Q: The target is a Sphingomonas type II toxin-antitoxin system toxin of the RelE/ParE family: MAEYRLTPRAQRDLDGVFDYTVARWGVAQAMRYTDFIEAACADAAEAPQQAQGCANIRPGYRRRSVEQHVVYFRPTSYGIAVIRILHQRMDATRHL

The starting design is an 82-residue minibinder: MSRARRRRRRAMKKHLRRVRALLEKWERIVRAGHPIKDTPAGDAARDAIEVLERYLRAVDPGDEEIKAEIRELIRRLRELLR

Folding the sequences together gives this model.
Amino acid sequence: MAEYRLTPRAQRDLDGVFDYTVARWGVAQAMRYTDFIEAACADAAEAPQQAQGCANIRPGYRRRSVEQHVVYFRPTSYGIAVIRILHQRMDATRHL
Amino acid sequence: MSRARRRRRRAMKKHLRRVRALLEKWERIVRAGHPIKDTPAGDAARDAIEVLERYLRAVDPGDEEIKAEIRELIRRLRELLR
């Protein structure tokens, strides 16, 4: 069974998404949205090579869009390591 | 324990950790003299209580550790709303 693991920085990214969503839309929605993002991470772990590459930003990184965010990750022997979870409007070259 | 039940428990624990972090932040604000009950944070705290009450009904009846954690969070959130 493939796994996904969040780096400490990616965990902080996700916690920030939760906090922002709480402030805007409430705790229940924040739980649903962050669960949705983590489900996308799990899906990416099952087939990492199907995700879009990020060679122009970081060799070996791949990305997957999830609603208003993009999950940046690298394939690993166990599945994937999630490096960053950034809002779709952020410049990935400045934040990876 | 079923695979689905383990997944739900893990997800619940992650969310309890996040609610605890919000609660600690809100407790600092209130201790600094800034009530939250009539602010957007108060609305979020009320929403958190409703979610946690649903969790308490849904959790494995024998899981006393997680039930105690949920009850503690509800109690502290209610204190902020007085």
């Amino acid at each position: 069974m493939a796994e996904y693991r969040l780096t400490p920085r990616a965990q902080r990214d996700l916690d920030g998404v939760f906090d922002y969503t709480v402030a805007r839309w409430g705790v229940a929605q924040a739980m649903r949205y962050t669960d949705f993002i983590e489900a996308a991470c799990a899906d990416a772990a099952e087939a990492p090579q199907q995700a879009q590459g990020c060679a122009n930003i970081r060799p070996g990184y791949r990305r997957r869009s999830v609603e208003q965010h993009v999950v940046y990750f690298r394939p690993t022997s166990y599945g994937i390591a999630v490096i960053r979870i950034l809002h779709q409007r952020m410049d990935a070259t400045r934040h990876l | 324990m079923s695979r689905a039940r383990r997944r739900r428990r893990r997800a619940m624990k992650k969310h309890l950790r996040r609610v605890r972090a919000l609660l600690e932040k809100w407790e600092r604000i209130v201790r600094a003299g800034h009530p939250i009950k009539d602010t957007p944070a108060g609305d979020a705290a009320r929403d958190a209580i409703e979610v946690l009450e649903r969790y308490l009904r849904a959790v494995d009846p024998g899981d006393e550790e997680i039930k105690a954690e949920i009850r503690e969070l509800i109690r502290r959130l209610r204190e902020l709303l007085r």

Where do they meet?

A: Mostly along the target's helices, where nonpolar Phe18, Val22, Val27, Ala28 and Met31 lie beside acidic Asp15, Asp19, Asp35 and Glu38. The binder's first helix meets both kinds of residue, while its second lies against Val27, Ala28 and Met31. All structures and outcomes here are computed predictions, untested by experiment.

Q: Each mutant builds on the best so far, the working design. Say we engineer Arg3Gln into the starting binder. Gain, loss, or no real change?

A: No real change is predicted. In the first helix, Arg3 has no steady partner, and glutamine only grazes target Met1. The starting design stays.

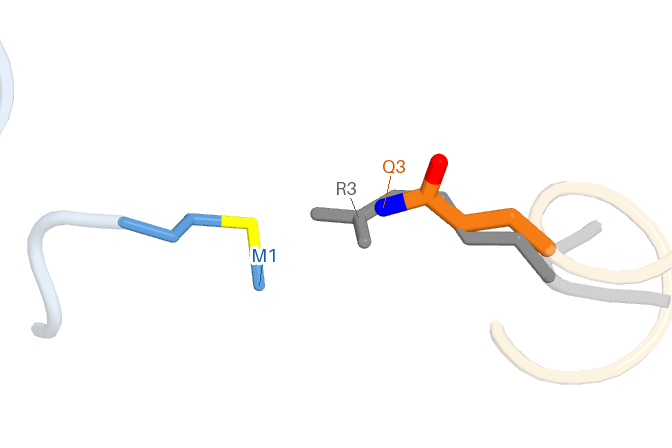
Arg3Gln beside target Met1, with the old side chain gray, the new one orange and target residues blue. Throughout, dashed lines are the polar contacts of just the one model drawn; the text counts only contacts that most of the models share.

Q: Choose one label for Ala44Leu: beneficial, detrimental, or neutral.

A: Beneficial, by prediction. This second-helix alanine hardly reaches target Val22 and Val27, whereas leucine rests against Val22, probably burying more nonpolar surface. Binder Arg3 also meets target Met1, though binder Arg18 loses target Leu14 and its salt bridge to Glu38. This becomes the working design.

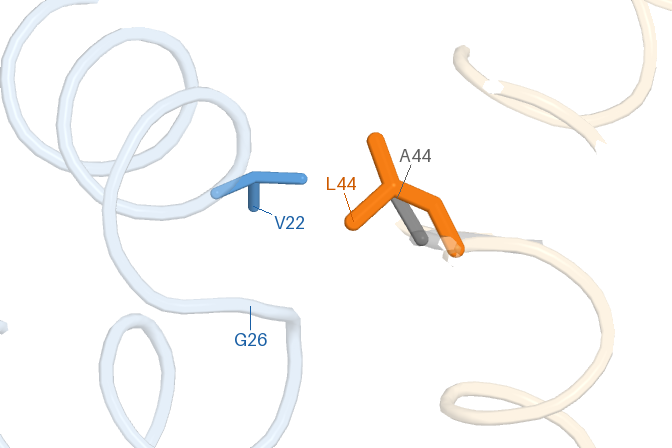
Ala44Leu with target Val22 and Gly26.

Q: Judge the His15Ile mutant: does predicted binding drop?

A: Yes, sharply. The first-helix histidine lies against target Met31 and hydrogen-bonds to Asp35. Isoleucine cannot make that bond, a plausible cause, though the mutant has no reliable modelled placement to inspect.

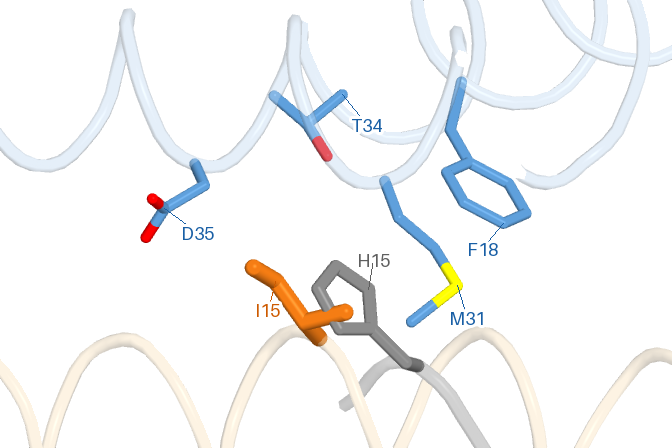
His15Ile with target Phe18, Met31, Thr34 and Asp35.

Q: Say we introduce Arg3Met/Ala48Pro. Gain, loss, or no real change?

A: A large predicted loss. Methionine keeps the contact with target Met1, and proline sits more snugly against target Val27 than alanine does, so the contacts don't explain it. Proline may strain the second helix, but its effect isn't isolated.

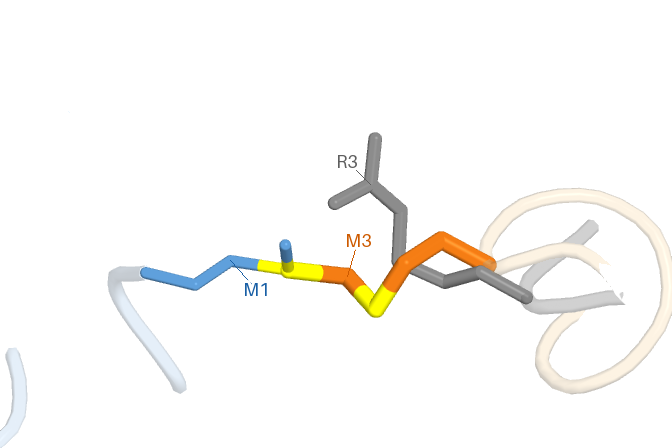
Arg3Met with target Met1.

Q: Which label fits Val19Ile/Leu44Met: beneficial, detrimental, or neutral?

A: Strongly detrimental in the model. Ile19 firms up the first helix's glancing contacts with target Val27 and Met31, and Met44 reaches target Ala23 as well as Val22. Elsewhere, however, binder Arg17 loses its salt bridge to target Asp15, and binder Arg3 and Val51 lose packing. Those losses may outweigh the local gains.

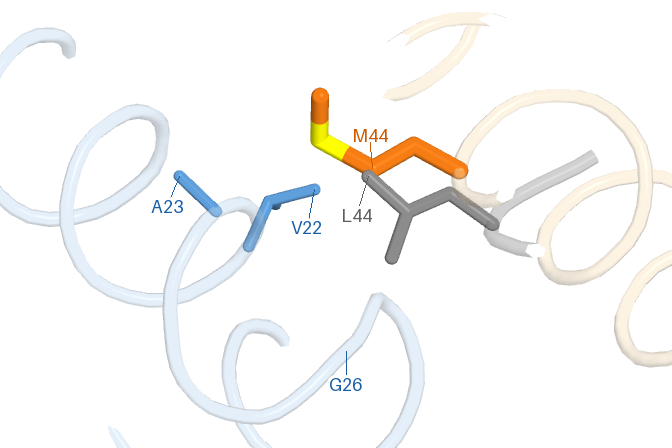
Leu44Met with target Val22, Ala23 and Gly26.

Q: Judge Arg10Met/Arg17His: does binding drop?

A: Yes, it is predicted to drop. Neither residue at binder position 10 holds a steady contact. Further along the first helix, histidine gives up Arg17's salt bridge to target Asp15, which seems the likelier cause.

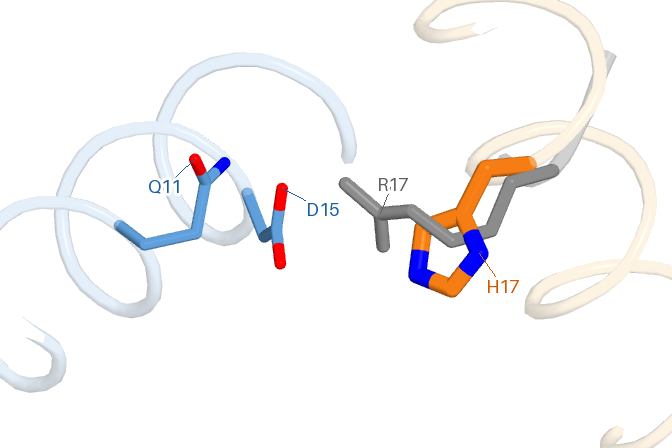
Arg17His with target Gln11 and Asp15.

Q: Suppose the binder carries Ala11Leu/Asp47Tyr. Gain, loss, or no real change?

A: A large computed loss. Beforehand, Ala11 brushes target Asp35, and second-helix Asp47 hydrogen-bonds to the backbone of target Val27. The mutant cannot be placed with confidence, so crowding or loss of that bond are only possible explanations.

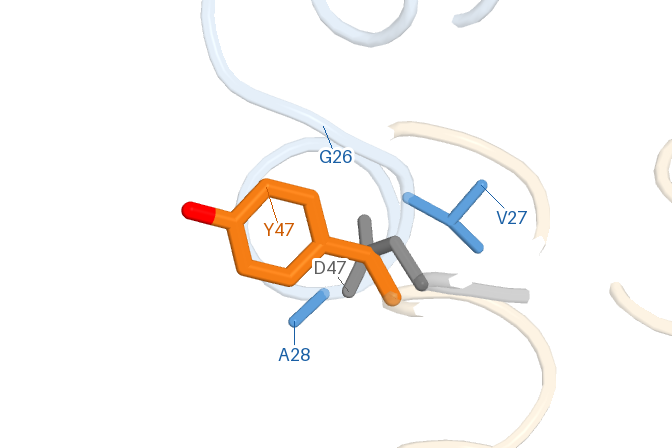
Asp47Tyr with target Gly26, Val27 and Ala28.

Q: Is Ala48Ile/Arg54Phe beneficial, detrimental, or neutral?

A: Neutral, as modelled. On the second helix, Ile48 makes fuller contact with target Val27, while Phe54 loses arginine's faint touch on target Ala28. Binder Val51 also leaves target Ala28 and Met31, perhaps cancelling any gain. Neither mutation is kept.

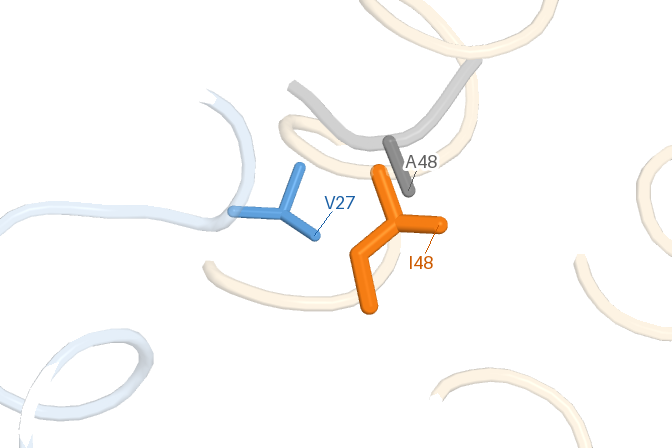
Ala48Ile with target Val27.

Q: Does predicted binding drop with His15Tyr/Leu44Phe?

A: Yes, steeply. Larger rings replace both the histidine bonded to target Asp35 and the leucine against target Val22. No trustworthy arrangement of the complex emerges, and this pair alone cannot apportion the damage.

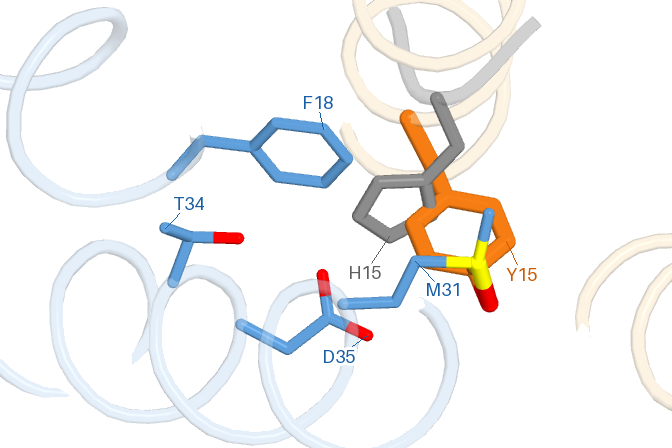
His15Tyr with target Phe18, Met31, Thr34 and Asp35.

Q: Say we engineer in Ala11Tyr/Leu44Trp. Gain, loss, or no real change?

A: A large loss is predicted. Tyr11 lies against target Asp35 and Glu38, where alanine only skims Asp35, and Trp44 adds target Val27 to the Val22 contact. The added contacts don't explain the loss, though covering acidic groups without a compensating charge can be costly.

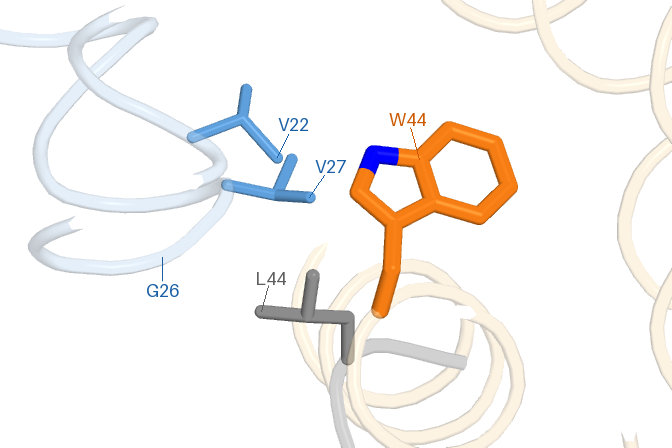
Leu44Trp with target Val22, Gly26 and Val27.

Q: Choose a label for His15Pro/Leu44Ile: beneficial, detrimental, or neutral.

A: Severely detrimental, by prediction. Ile44 retains target Val22, and Pro15 retains target Met31 but loses Asp35. Binder Arg17 and Arg18 also lose their salt bridges to target Asp15, despite new contacts nearby. Lost polar pairing and a proline within the helix could both contribute.

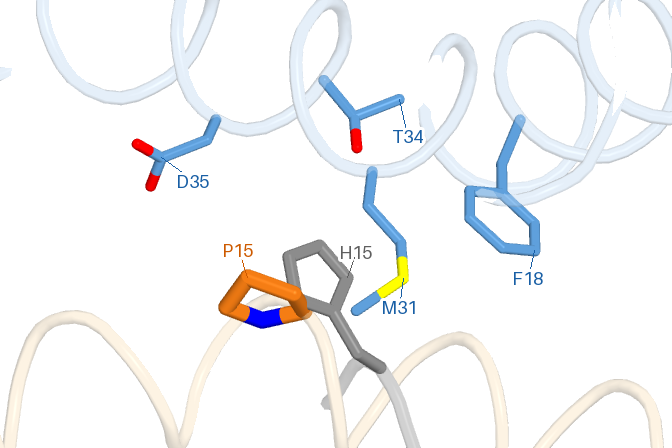
His15Pro with target Phe18, Met31, Thr34 and Asp35.

Q: Judge Arg10Ala/His15Leu: does binding drop?

A: Yes, the expected drop is large. The mutant's position on the target is uncertain. Since Arg10 has no steady partner here, suspicion falls on leucine, which cannot replace histidine's hydrogen bond to target Asp35.

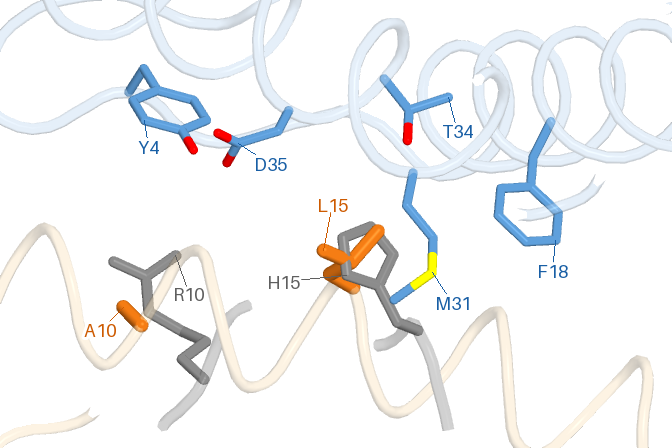
Arg10Ala/His15Leu with target Tyr4, Phe18, Met31, Thr34 and Asp35.

Q: Say we make Leu44Phe alone. Gain, loss, or no real change?

A: A predicted loss. The ring keeps target Val22 and adds Ala23 and Gly26, so lost contact isn't the explanation; leucine's shape may simply fit better. His15Tyr/Leu44Phe falls further, suggesting that Tyr15 does harm of its own.

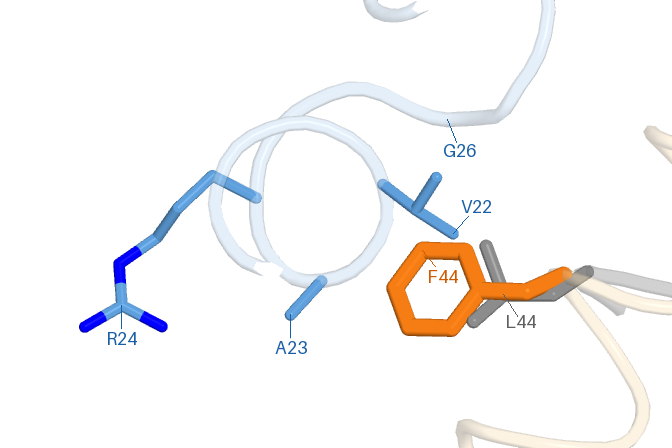
Leu44Phe with target Val22, Ala23, Arg24 and Gly26.

Q: How would you label Arg3Pro: beneficial, detrimental, or neutral?

A: Neutral in the model. The contact with target Met1 disappears, apparently at little cost, and proline is often tolerated near the start of a helix. The working design keeps Arg3.

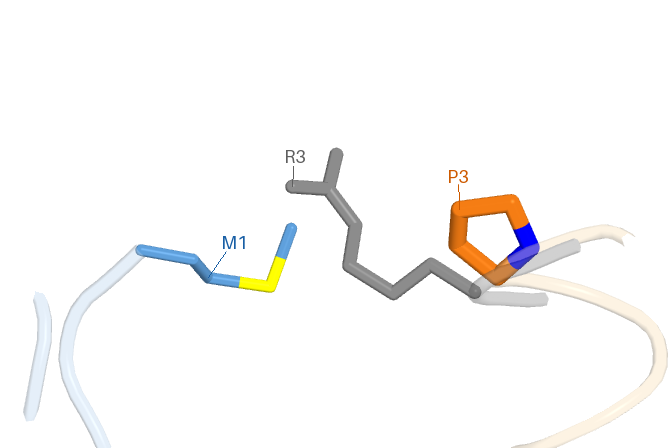
Arg3Pro with target Met1.

Q: Judge Leu22Met: does predicted binding drop?

A: No, it holds steady. Either side chain reaches from the first helix to target Val22, suggesting that both supply adequate nonpolar contact. Binder Lys14 gains packing against target Glu38 without evident benefit. Leu22 stays.

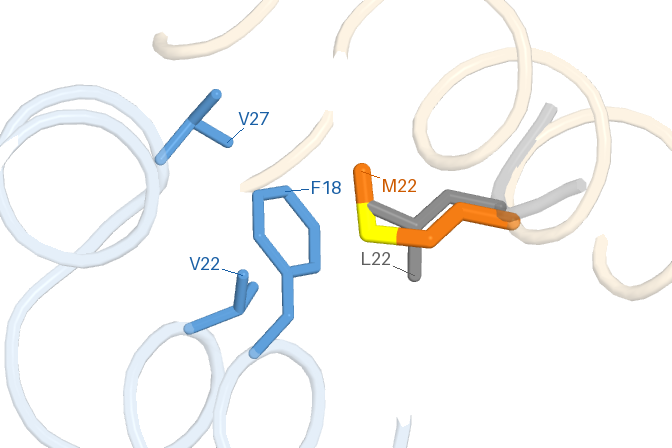
Leu22Met with target Phe18, Val22 and Val27.

Q: Suppose we introduce Lys14Asn/His15Arg. Gain, loss, or no real change?

A: A predicted gain. Asn14 trades lysine's salt bridge with target Glu38 for a hydrogen bond and close packing. Arg15 keeps target Met31 and forms a salt bridge with Asp35, its long stem and charged tip plausibly suiting that mixed surface.

Binder Arg3 and Arg7 also pair with target Glu46 and Asp43, and binder Arg10 bonds to the backbone of target Tyr4. Against that, binder Arg17 and Arg18 release target Asp15, and binder Val51 leaves target Met31. Neither mutation can take sole credit, and both enter the working design.

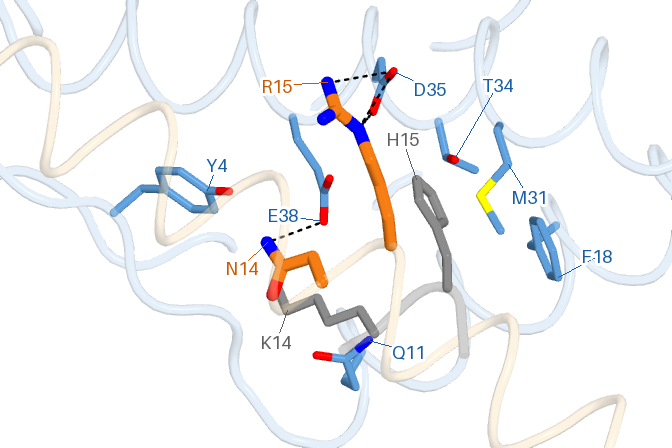
Lys14Asn/His15Arg with target residues including Tyr4, Met31, Asp35 and Glu38.

Q: Choose one label for Ala21Arg/Asp47Glu: beneficial, detrimental, or neutral.

A: Beneficial, as computed. First-helix Ala21 has no lasting contact, but arginine forms salt bridges with target Asp15 and Asp19. Glu47 preserves aspartate's hydrogen bonds to the backbone of target Val27 and Ala28 and also touches Gly26. Binder Arg17 regains target Asp15 too. Better charge matching probably helps, though the effects aren't separated. Both mutations are carried forward.

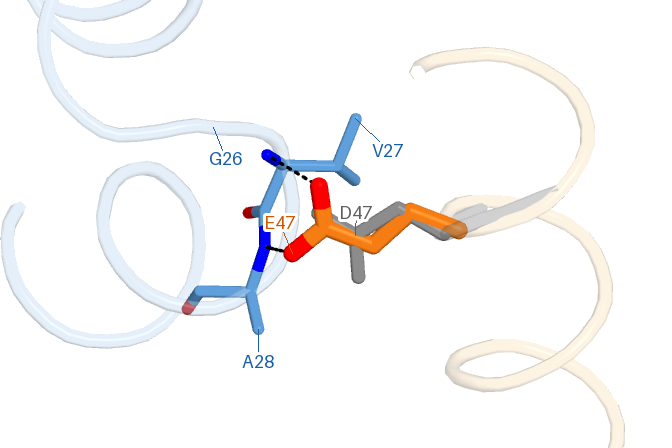
Asp47Glu with target Gly26, Val27 and Ala28.

Q: Judge Arg21Gln/Leu44Tyr: does binding drop?

A: Yes, it drops in the prediction. Tyr44 adds hydrogen bonds to the backbone of target Val22 and Ala23, but Gln21 forfeits the salt bridges to target Asp15 and Asp19. Binder Arg18 also loses its bridge to target Asp35. Either the lost charge pairing or the aromatic ring could be responsible.

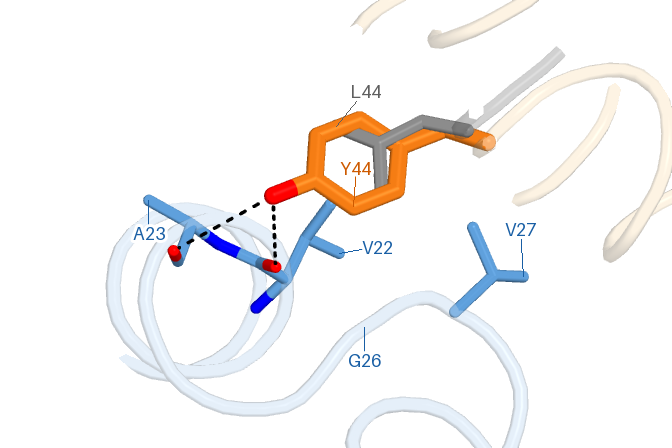
Leu44Tyr with target Val22, Ala23, Gly26 and Val27.

Q: Say we engineer in Val19Trp/Val51Tyr. Gain, loss, or no real change?

A: A large predicted loss. Trp19 keeps target Met31 and adds Val27, while Tyr51 stays against target Ala28. Binder Arg7, Arg18 and Glu47 lose contacts with target Ala39, Met31 and Gly26, respectively, so the bulky rings may shift how the helices sit.

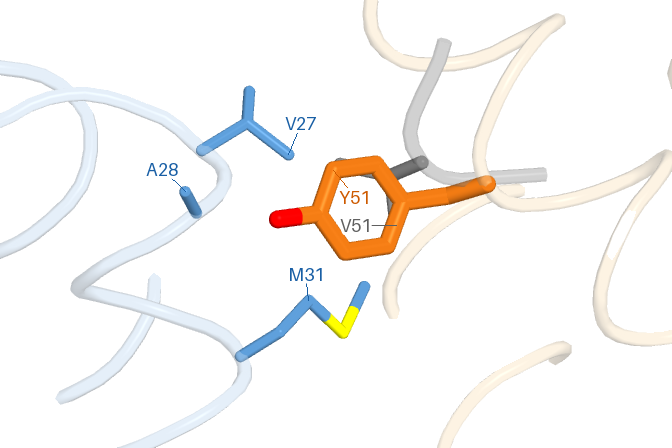
Val51Tyr with target Val27, Ala28 and Met31.

Q: Which design comes out best overall?

A: The one carrying Lys14Asn/His15Arg/Ala21Arg/Ala44Leu/Asp47Glu, predicted to be far better than the start, with a confidently modelled interface. Its sequence is: MSRARRRRRRAMKNRLRRVRRLLEKWERIVRAGHPIKDTPAGDLAREAIEVLERYLRAVDPGDEEIKAEIRELIRRLRELLR

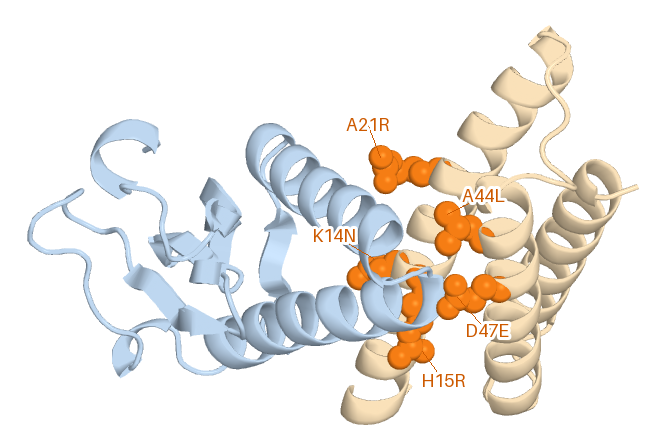
The whole final complex, with the target pale blue, the binder pale orange and side chains that differ from the start as orange spheres.

Q: What does this target want from a binder?

A: The predictions favor a first helix rich in arginine facing the target's acids. Binder Arg15 and Arg18 meet Asp35, Arg17 and Arg21 meet Asp15, and Arg21 and Lys25 meet Asp19, while Asn14 and Arg18 engage Glu38. Position 15 appears to need a side chain that both lies against target Met31 and bonds to Asp35, as histidine and arginine do. Every mutant with isoleucine, leucine, proline or tyrosine there fares far worse.

They also favor modest nonpolar side chains at binder positions 19, 22, 44, 48 and 51, covering target Phe18, Val22, Val27, Ala28 and Met31. Leucine at 44 has the clearest support, outdoing both alanine and phenylalanine, while 22 tolerates methionine. At 47, they favor an acidic residue that accepts hydrogen bonds from the target's backbone.

They argue against aromatic residues at 44 and, less certainly because those mutations come paired, against mid-helix prolines, extra bulk at 11, 19 or 51, and removing the arginines at 17 or 21. Matching shape and charge appears to matter more than simply touching more of the target.